The target is a bacterial N-(5'-phosphoribosyl)anthranilate isomerase.

Target sequence: MKVKFCGMTNYDDVKAAIELGVDFIGFVFYPKSKRFISFEEAKRITERIKGEVKTVGIFVNQNEDQIKKAVDFLGLDYAQVYVDVGVKNTIRVYRIKDKLPEVRKEGLLLFDAYTEKIGGAAKSFNWDMLKGFKDKDRLFVAGGINAENVQKIKSLDLFGVDLVSGIEAYPGKKDISKMKEFLEVARSKR

Starting minibinder sequence: LNFKERFKGKTKIEMIFLVWDILNEMARSDKKYTDEEVEEAIKENIEDPEIREYFRKEWRKQNR

Predicted structure:
């Protein structure tokens, strides 16, 4: 099971995540997010880490051309998007309330708990809904995931999990002890 | 609005991303900017005519 730490705002948190062996990191380019990072600061980070981890840009309010330019400029491995765009490596987000959507036929997926605002509260949808879902091997699950509840997810054979608040000291600042604990629990054979 | 120093030594592509970053900073601010304030800031802070026009177009898209 892959692990993605999203909402990275500074090099020190990214470096710590890489040293702990995270699979993916995410940068949020949505200005209304508490975890927003500028393109200039993200560039300074991506230049320093040079392929040490898979990088994901989160795009909410950008069009396809802007996303393509940002992916190329930053050297991102993926663009995480809320609508289908003609960009090569995307993670398609669906917000989950009370039923599973029809999903696109190819590429990585991300299911997040529904909130009225994108990037809202650390809340989980009912993961038991996934037991019959056929595309789990290309699916990230997000929303309220932490070291205390990850064992429930591990039995679902998902592609990965995405964490934001469950590894933070406060919005936009990661907690190294929480990141370490999560990876230890998530990767344990127990 | 004072961002002239930020454009110094930038390539064309770097200036495009700087425009996006500036527009995002403005969107995060509690202050509402008039079209006149934005036009004056563009003229005072940006020397490249193509980047000036790019900023104007992106501002209009966000503010209708």
């Amino acid at each position: 099971m892959k692990v993605k730490f999203c909402g990275m705002t500074n090099y020190d948190d990214v470096k710590a995540a890489i040293e702990l062996g995270v699979d993916f990191i995410g940068f949020v380019f949505y200005p209304k997010s508490k975890r927003f990072i500028s393109f200039e600061e993200a560039k300074r980070i991506t230049e320093r880490i040079k392929g040490e981890v898979k990088t994901v840009g989160i795009f909410v309010n950008q069009n396809e051309d802007q996303i393509k330019k940002a992916v190329d400029f930053l050297g991102l491995d993926y663009a995480q998007v809320y609508v289908d765009v003609g960009v090569k490596n995307t993670i398609r987000v669906y917000r989950i309330k009370d039923k599973l959507p029809e999903v696109r036929k190819e590429g990585l997926l991300l299911f997040d708990a529904y909130t009225e605002k994108i990037g809202g509260a650390a809340k989980s949808f009912n993961w038991d809904m996934l037991k019959g879902f056929k595309d789990k091997d290309r699916l990230f699950v997000a929303g309220g995931i932490n070291a205390e509840n990850v064992q429930k997810i591990k039995s679902l054979d998902l592609f990965g999990v995405d964490l934001v608040s469950g590894i933070e000291a406060y919005p936009g600042k990661k907690d190294i002890s929480k990141m370490k604990e999560f990876l230890e629990v998530a990767r344990s054979k127990r | 609005l004072n961002f002239k120093e930020r454009f110094k030594g930038k390539t064309k592509i770097e200036m495009i991303f700087l425009v996006w970053d500036i527009l995002n900073e403005m969107a995060r601010s509690d202050k509402k900017y008039t079209d006149e304030e934005v036009e004056e800031a563009i003229k005072e802070n940006i020397e490249d005519p193509e980047i000036r026009e790019y900023f104007r177009k992106e501002w209009r898209k966000q503010n209708r």

Every structure and outcome here comes from computer prediction, with nothing measured in an assay.

How do D21N, N24Y and E58A together change the predicted binding of the starting design, our first reference? In the binder's first helix, D21 rests on target S38 and F39 and hydrogen-bonds to the backbone of F39 and E40, while N24 lies against target P31 and F36. Binder E58, in the third helix, hydrogen-bonds to target Q66.

Prediction: They erode binding severely, leaving no reliable pose. Three contact points change at once, so none can be singled out. The reference stays.

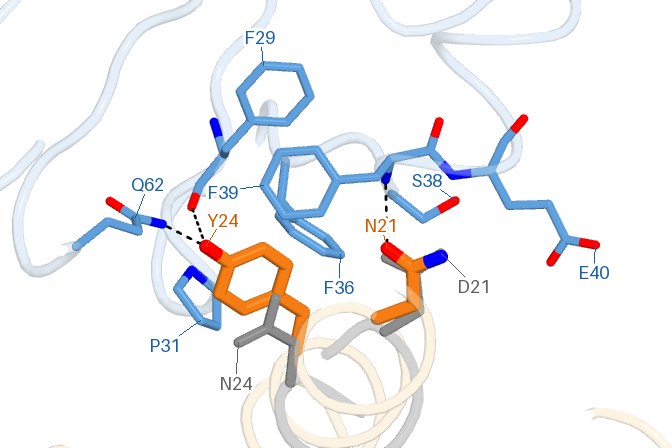
D21N and N24Y near target P31, F36 and S38 to E40, with old side chains gray, new ones orange and target residues blue. Dashes in these pictures mark polar contacts in a single prediction; the discussion ignores those that don't recur across predictions.

Are D21L, R28L and E58R expected to improve or spoil binding? Besides D21 and E58, this changes first-helix R28, which lies against target P31 and F36 and hydrogen-bonds to the backbone of P31 and S33.

Prediction: They spoil it badly, and the binder cannot be placed with confidence. Leucine side chains cannot form hydrogen bonds, which may be part of the reason. The reference stays.

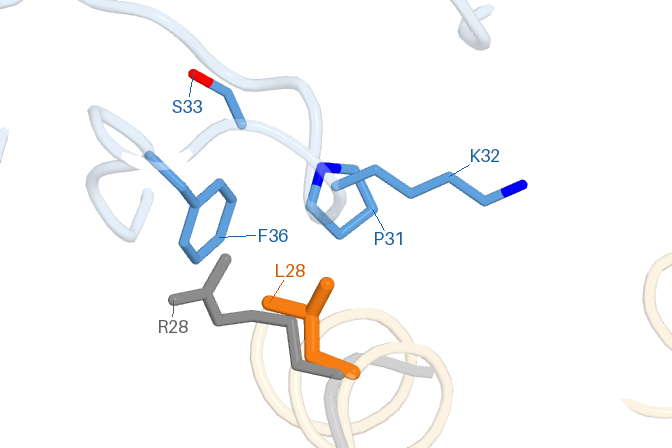
R28L, overlaid on the reference pose, beside target P31, K32, S33 and F36.

Would A27E be likely to compromise the binder's hold? A27, in the first helix, has no lasting contact with the target.

Prediction: No, the hold would probably tighten. E27 reaches target P31, so the longer side chain plausibly extends the contact along that loop. This variant becomes the reference.

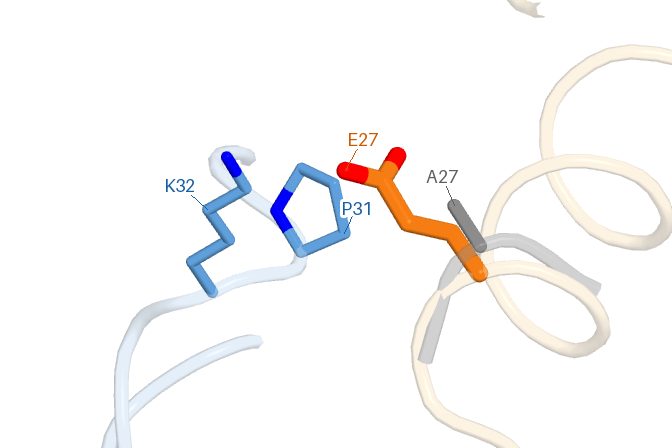
A27E beside target P31 and K32.

Does the D21N, R28K, Y54F variant weaken or strengthen the modelled association? Binder D21 and R28 both hydrogen-bond to the target's backbone, while third-helix Y54 makes no consistent contact.

Prediction: It weakens it greatly, and no dependable pose emerges. The substitutions look conservative, but asparagine drops aspartate's charge and lysine offers fewer hydrogen-bond donors than arginine. Either could matter. The variant is set aside.

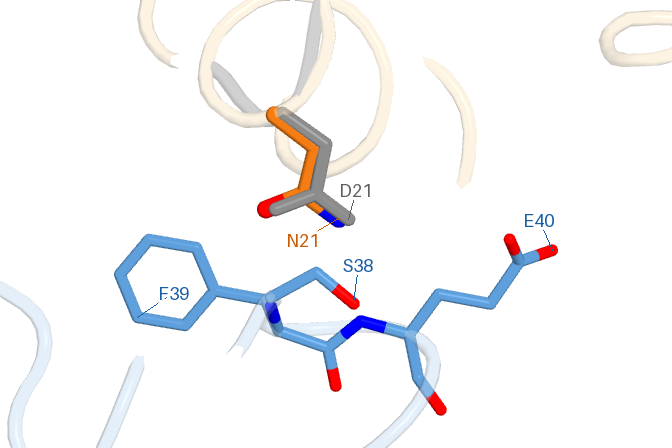
D21N, overlaid on the reference pose, beside target S38, F39 and E40.

What does E37D do to the binder's computed affinity? E37 sits in the binder's second helix and does not engage the target.

Prediction: Nothing meaningful. D37 keeps the charge and also stays clear of the target, which fits the steady result. The reference keeps E37.

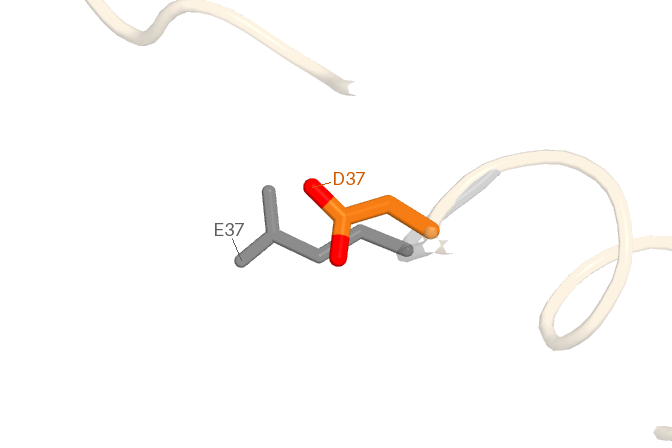
E37D, with no target residue close enough to be shown.

How do L1M, K32E and K61R change predicted binding? Binder L1 and K32 lie in loops and K61 in the third helix, all without regular target contact.

Prediction: They boost it. M1 and E32 remain off the interface, while R61 grazes target N63 and Q66. Arginine's reach may help, but so faint a contact does not establish which substitution is responsible. All three enter the reference.

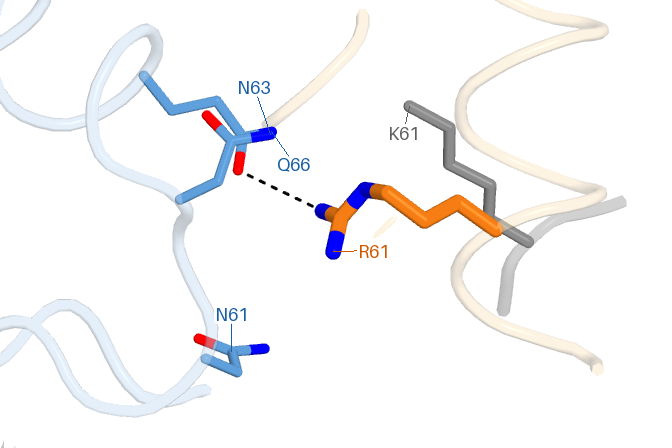
K61R near target N61, N63 and Q66.

Do I16L, D21E and E27K tend to improve or spoil modelled binding? All are in the binder's first helix: I16 has no stable contact, D21 bonds to the backbone of target F39 and E40, and E27 touches target P31.

Prediction: They spoil it severely, with no trustworthy pose. Glutamate keeps the charge at position 21 but may be too long for the same hydrogen bonds. The other two substitutions could also contribute. None is kept.

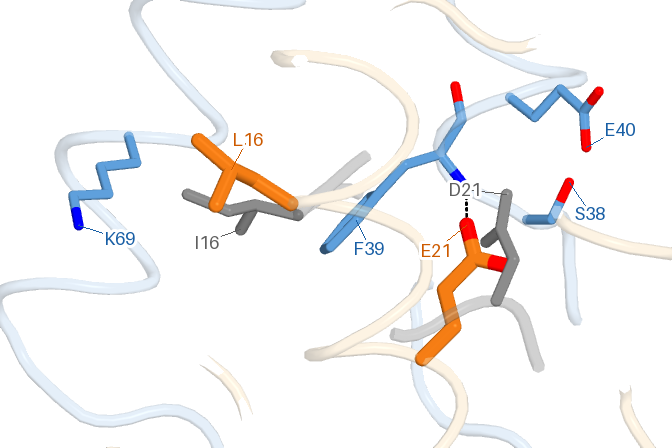
D21E and I16L near target S38, F39, E40 and K69.

Would F17V, N24Q and E58R be expected to loosen the hold? Binder F17, in the first helix, nestles among target F39, K69, A70 and F73. N24 meets target P31 and F36, and E58 bonds to target Q66.

Prediction: Yes, drastically, and no convincing pose remains. Valine probably fills too little of the largely hydrophobic site around F17, though its effect is not isolated. The reference stands.

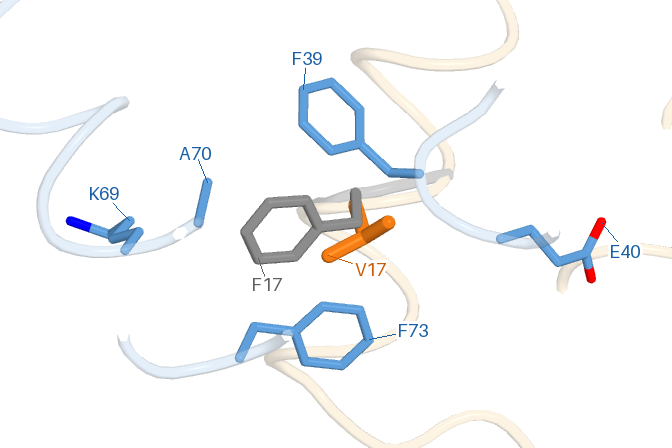
F17V, overlaid on the reference pose, among target F39, E40, K69, A70 and F73.

Does the W20Y, Y54E, F55M variant weaken or strengthen the predicted association? First-helix W20 leans on target F39 and Q66. In the third helix, Y54 now brushes target Q66, and F55 has no persistent contact.

Prediction: It strengthens it. Y20 keeps both partners, E54 and M55 make no lasting contact, and binder R61 gains a hydrogen bond to the backbone of target N61. The three changes may together let the third helix settle more favorably. This is the new reference.

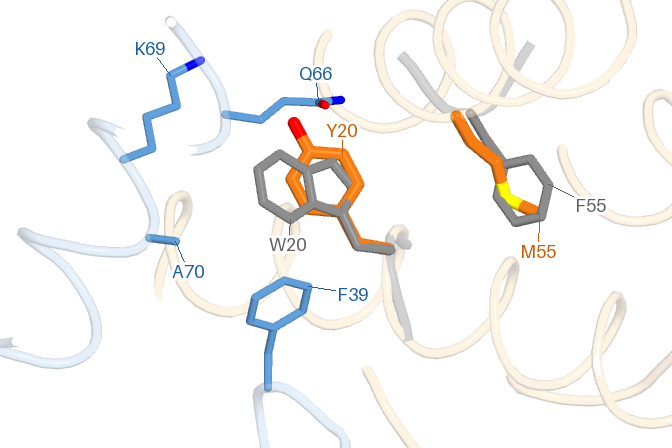
W20Y and F55M near target F39, Q66, K69 and A70.

What does F17R do to predicted affinity? The binder's phenyl ring at this position contacts target F39, K69, A70 and F73.

Prediction: It lowers it sharply, and the binder loses any well-defined placement. Arginine would put a positive charge in a mostly nonpolar site next to target K69, probably a poor exchange for the ring. F17 stays.

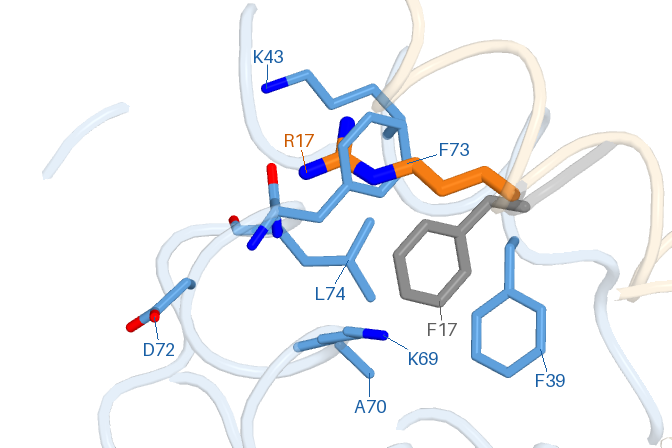
F17R, overlaid on the reference pose, near target F39, K69, A70 and F73.

How does R28I change modelled binding? Binder R28 both packs against target P31 and F36 and hydrogen-bonds to the backbone of P31 and S33.

Prediction: It erodes it. I28 still touches P31 and F36, but the hydrogen bonds are gone. This suggests that arginine's polar tip adds something packing alone cannot supply. R28 stays.

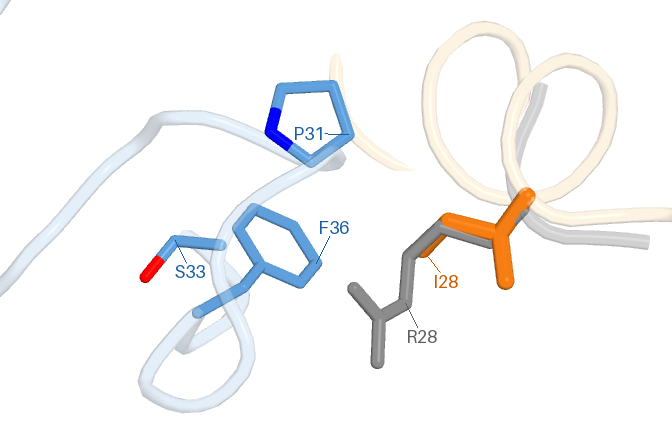
R28I beside target P31, S33 and F36.

Are I13V, Y20A and E58Q predicted to improve or spoil binding? First-helix I13 touches target F73, Y20 rests on target F39 and Q66, and E58 hydrogen-bonds to that same Q66.

Prediction: They spoil it. V13 still meets F73, but A20 touches only F39 and Q58 merely skims Q66. Binder R61 loses its bond to the target N61 backbone and rests against N63. A looser grip around Q66 is a plausible cause, and the variant is dropped.

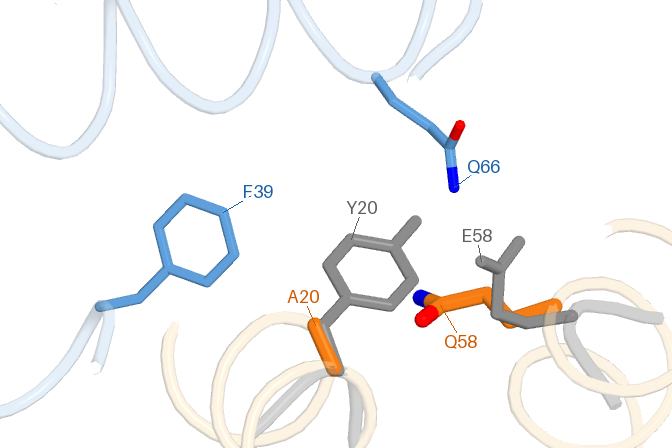
Y20A and E58Q beside target F39 and Q66.

Would R28E, E58K and R61Y be likely to compromise the hold? Binder R28 bonds to the backbone of target P31 and S33, E58 to target Q66, and R61 to both Q66 and the backbone of target N61.

Prediction: Yes, severely, with no reliable pose. Two charges are reversed and a third removed, probably disrupting hydrogen bonds from both binder helices at the interface. The reference is unchanged.

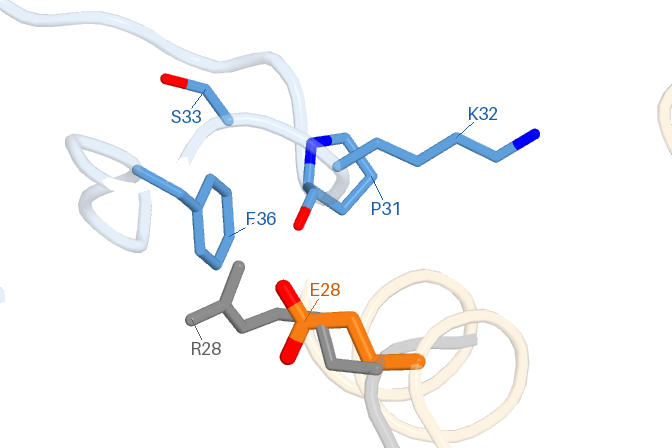
R28E beside target P31, K32, S33 and F36.

Does the D21N, E27W, R28L variant weaken or strengthen the computed association? Binder D21 bonds to the backbone of target F39 and E40, E27 touches target P31, and R28 bonds to the backbone of that loop.

Prediction: It weakens it greatly, and the pose becomes uncertain. Both of the first helix's links to the target backbone are altered, which could suffice whatever the tryptophan does. Nothing is carried forward.

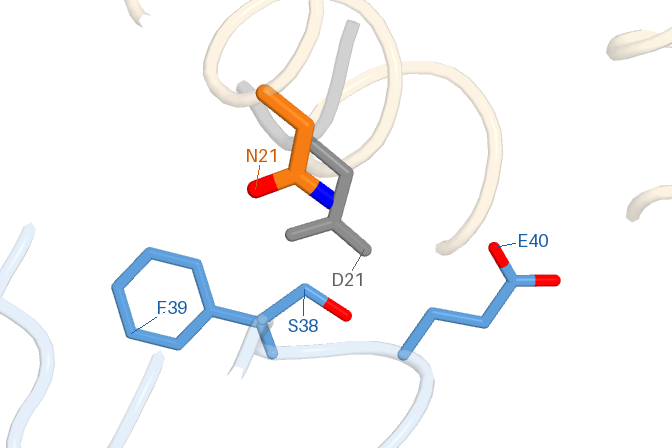
D21N beside target S38, F39 and E40.

What does D21N alone do to predicted affinity? Binder D21 hydrogen-bonds to the backbone of target F39 and E40, and also sits near the like charge of E40.

Prediction: It lowers it steeply, leaving no credible pose. F39 and E40 begin a target helix, where exposed backbone NH groups suit a negatively charged acceptor. That benefit seems to outweigh any repulsion from E40. This substitution might by itself explain the earlier variants that carried it. D21 stays.

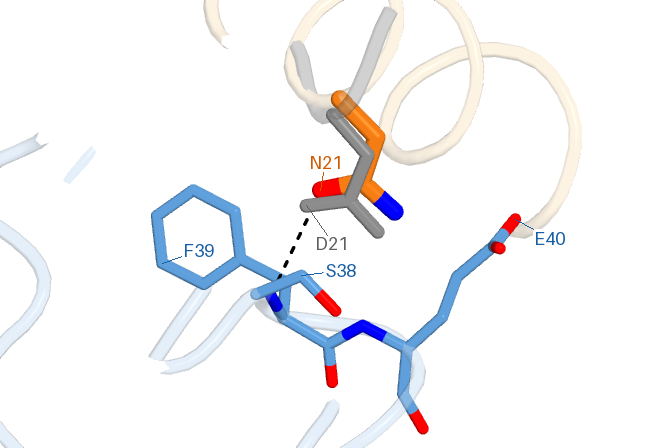
The single substitution D21N beside target S38, F39 and E40.

Briefly, how does F17Y change predicted binding? It adds a hydroxyl to the binder ring that sits among target F39, K69, A70 and F73.

Prediction: It erodes it heavily. Y17 keeps all four partners and even adds hydrogen bonds to the backbone of target Q66 and A70, so the contacts do not explain the loss. Perhaps the hydroxyl crowds the site or is costly to remove from water. F17 stays.

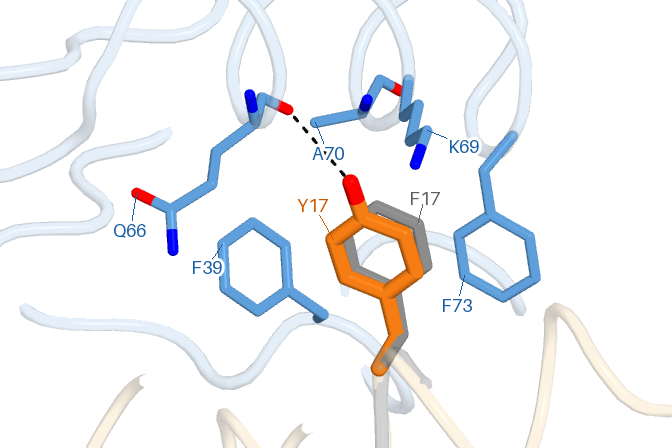
F17Y among target F39, Q66, K69, A70 and F73.

Do E14M, E27K and R61K tend to improve or spoil computed binding? First-helix E14 lies against target F73, E27 touches target P31, and R61 bonds to target Q66 and the N61 backbone.

Prediction: They spoil it badly, and no firm pose is found. K27 may be repelled by nearby target K32, and K61 may not reproduce arginine's two bonds, but the effects cannot be separated. The reference stays.

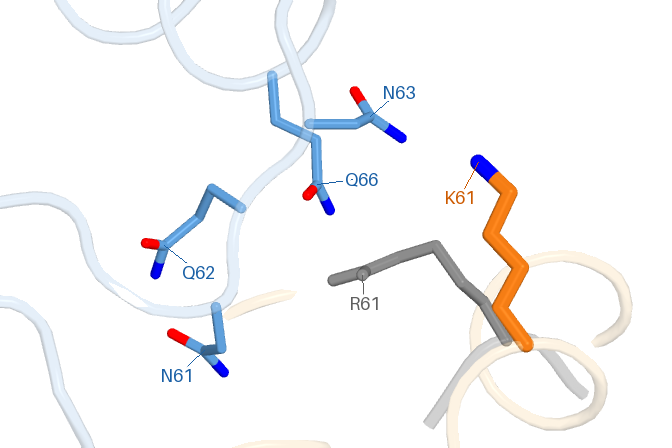
R61K near target N61, Q62, N63 and Q66.

Would R28E, E58R and R61L be expected to compromise the hold? Binder R28 bonds to the backbone of target P31 and S33, E58 and R61 to target Q66, and R61 also to the target N61 backbone.

Prediction: Yes, greatly, with no dependable pose. Neither glutamate nor leucine can donate arginine's hydrogen bonds, and position 58 turns from acceptor to donor. These changes probably undo much of the polar interface. The variant is not kept.

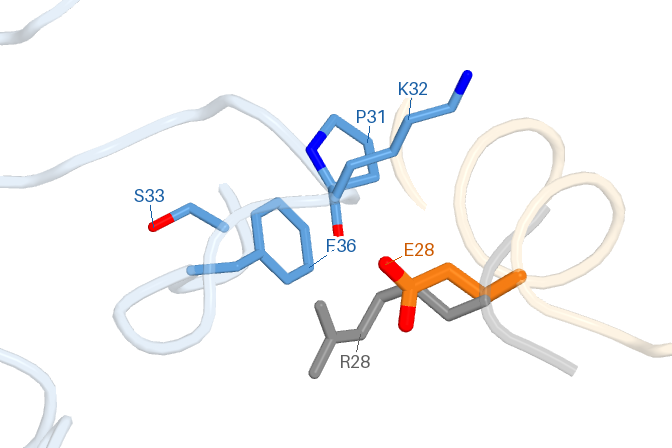
R28E near target P31, K32, S33 and F36.

The best design overall carries L1M, W20Y, A27E, K32E, Y54E, F55M and K61R, and is predicted to bind far better than the start, with a confidently modelled interface.

Final sequence: MNFKERFKGKTKIEMIFLVYDILNEMERSDKEYTDEEVEEAIKENIEDPEIREEMRKEWRRQNR

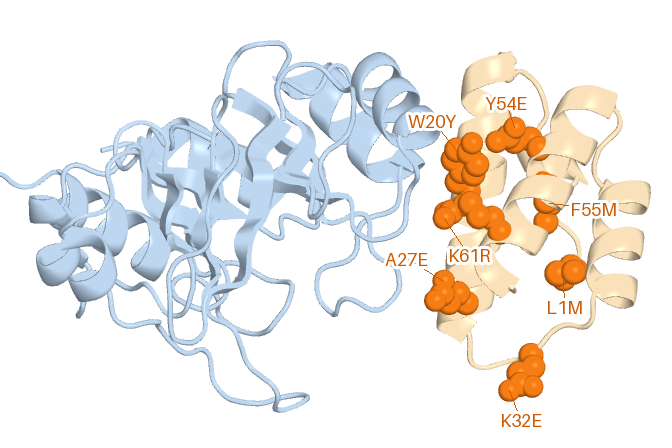
The whole final complex, with the target pale blue, the binder pale orange and side chains that differ from the start as orange spheres.

Against this target, the predictions favor a first helix that seats phenylalanine at binder position 17 among target F39, K69, A70 and F73, and aspartate at 21 against the backbone of F39 and E40. They also favor arginine at 28, bonding to the backbone of target P31 and S33, and glutamate over alanine at 27, reaching P31.

The evidence for other positions comes only from contacts and combined substitutions. It supports an aromatic side chain at binder position 20 against target F39 and Q66, with I13 and E14 on target F73 and N24 on target P31 and F36. In the third helix it supports E58 and R61 bonding to target Q66, with R61 also reaching the target N61 backbone.

The predictions argue against a hydroxyl or positive charge at binder position 17, neutralizing 21, and a purely hydrophobic side chain at 28. Even close substitutes such as F17Y and D21N are predicted to cost a great deal of binding.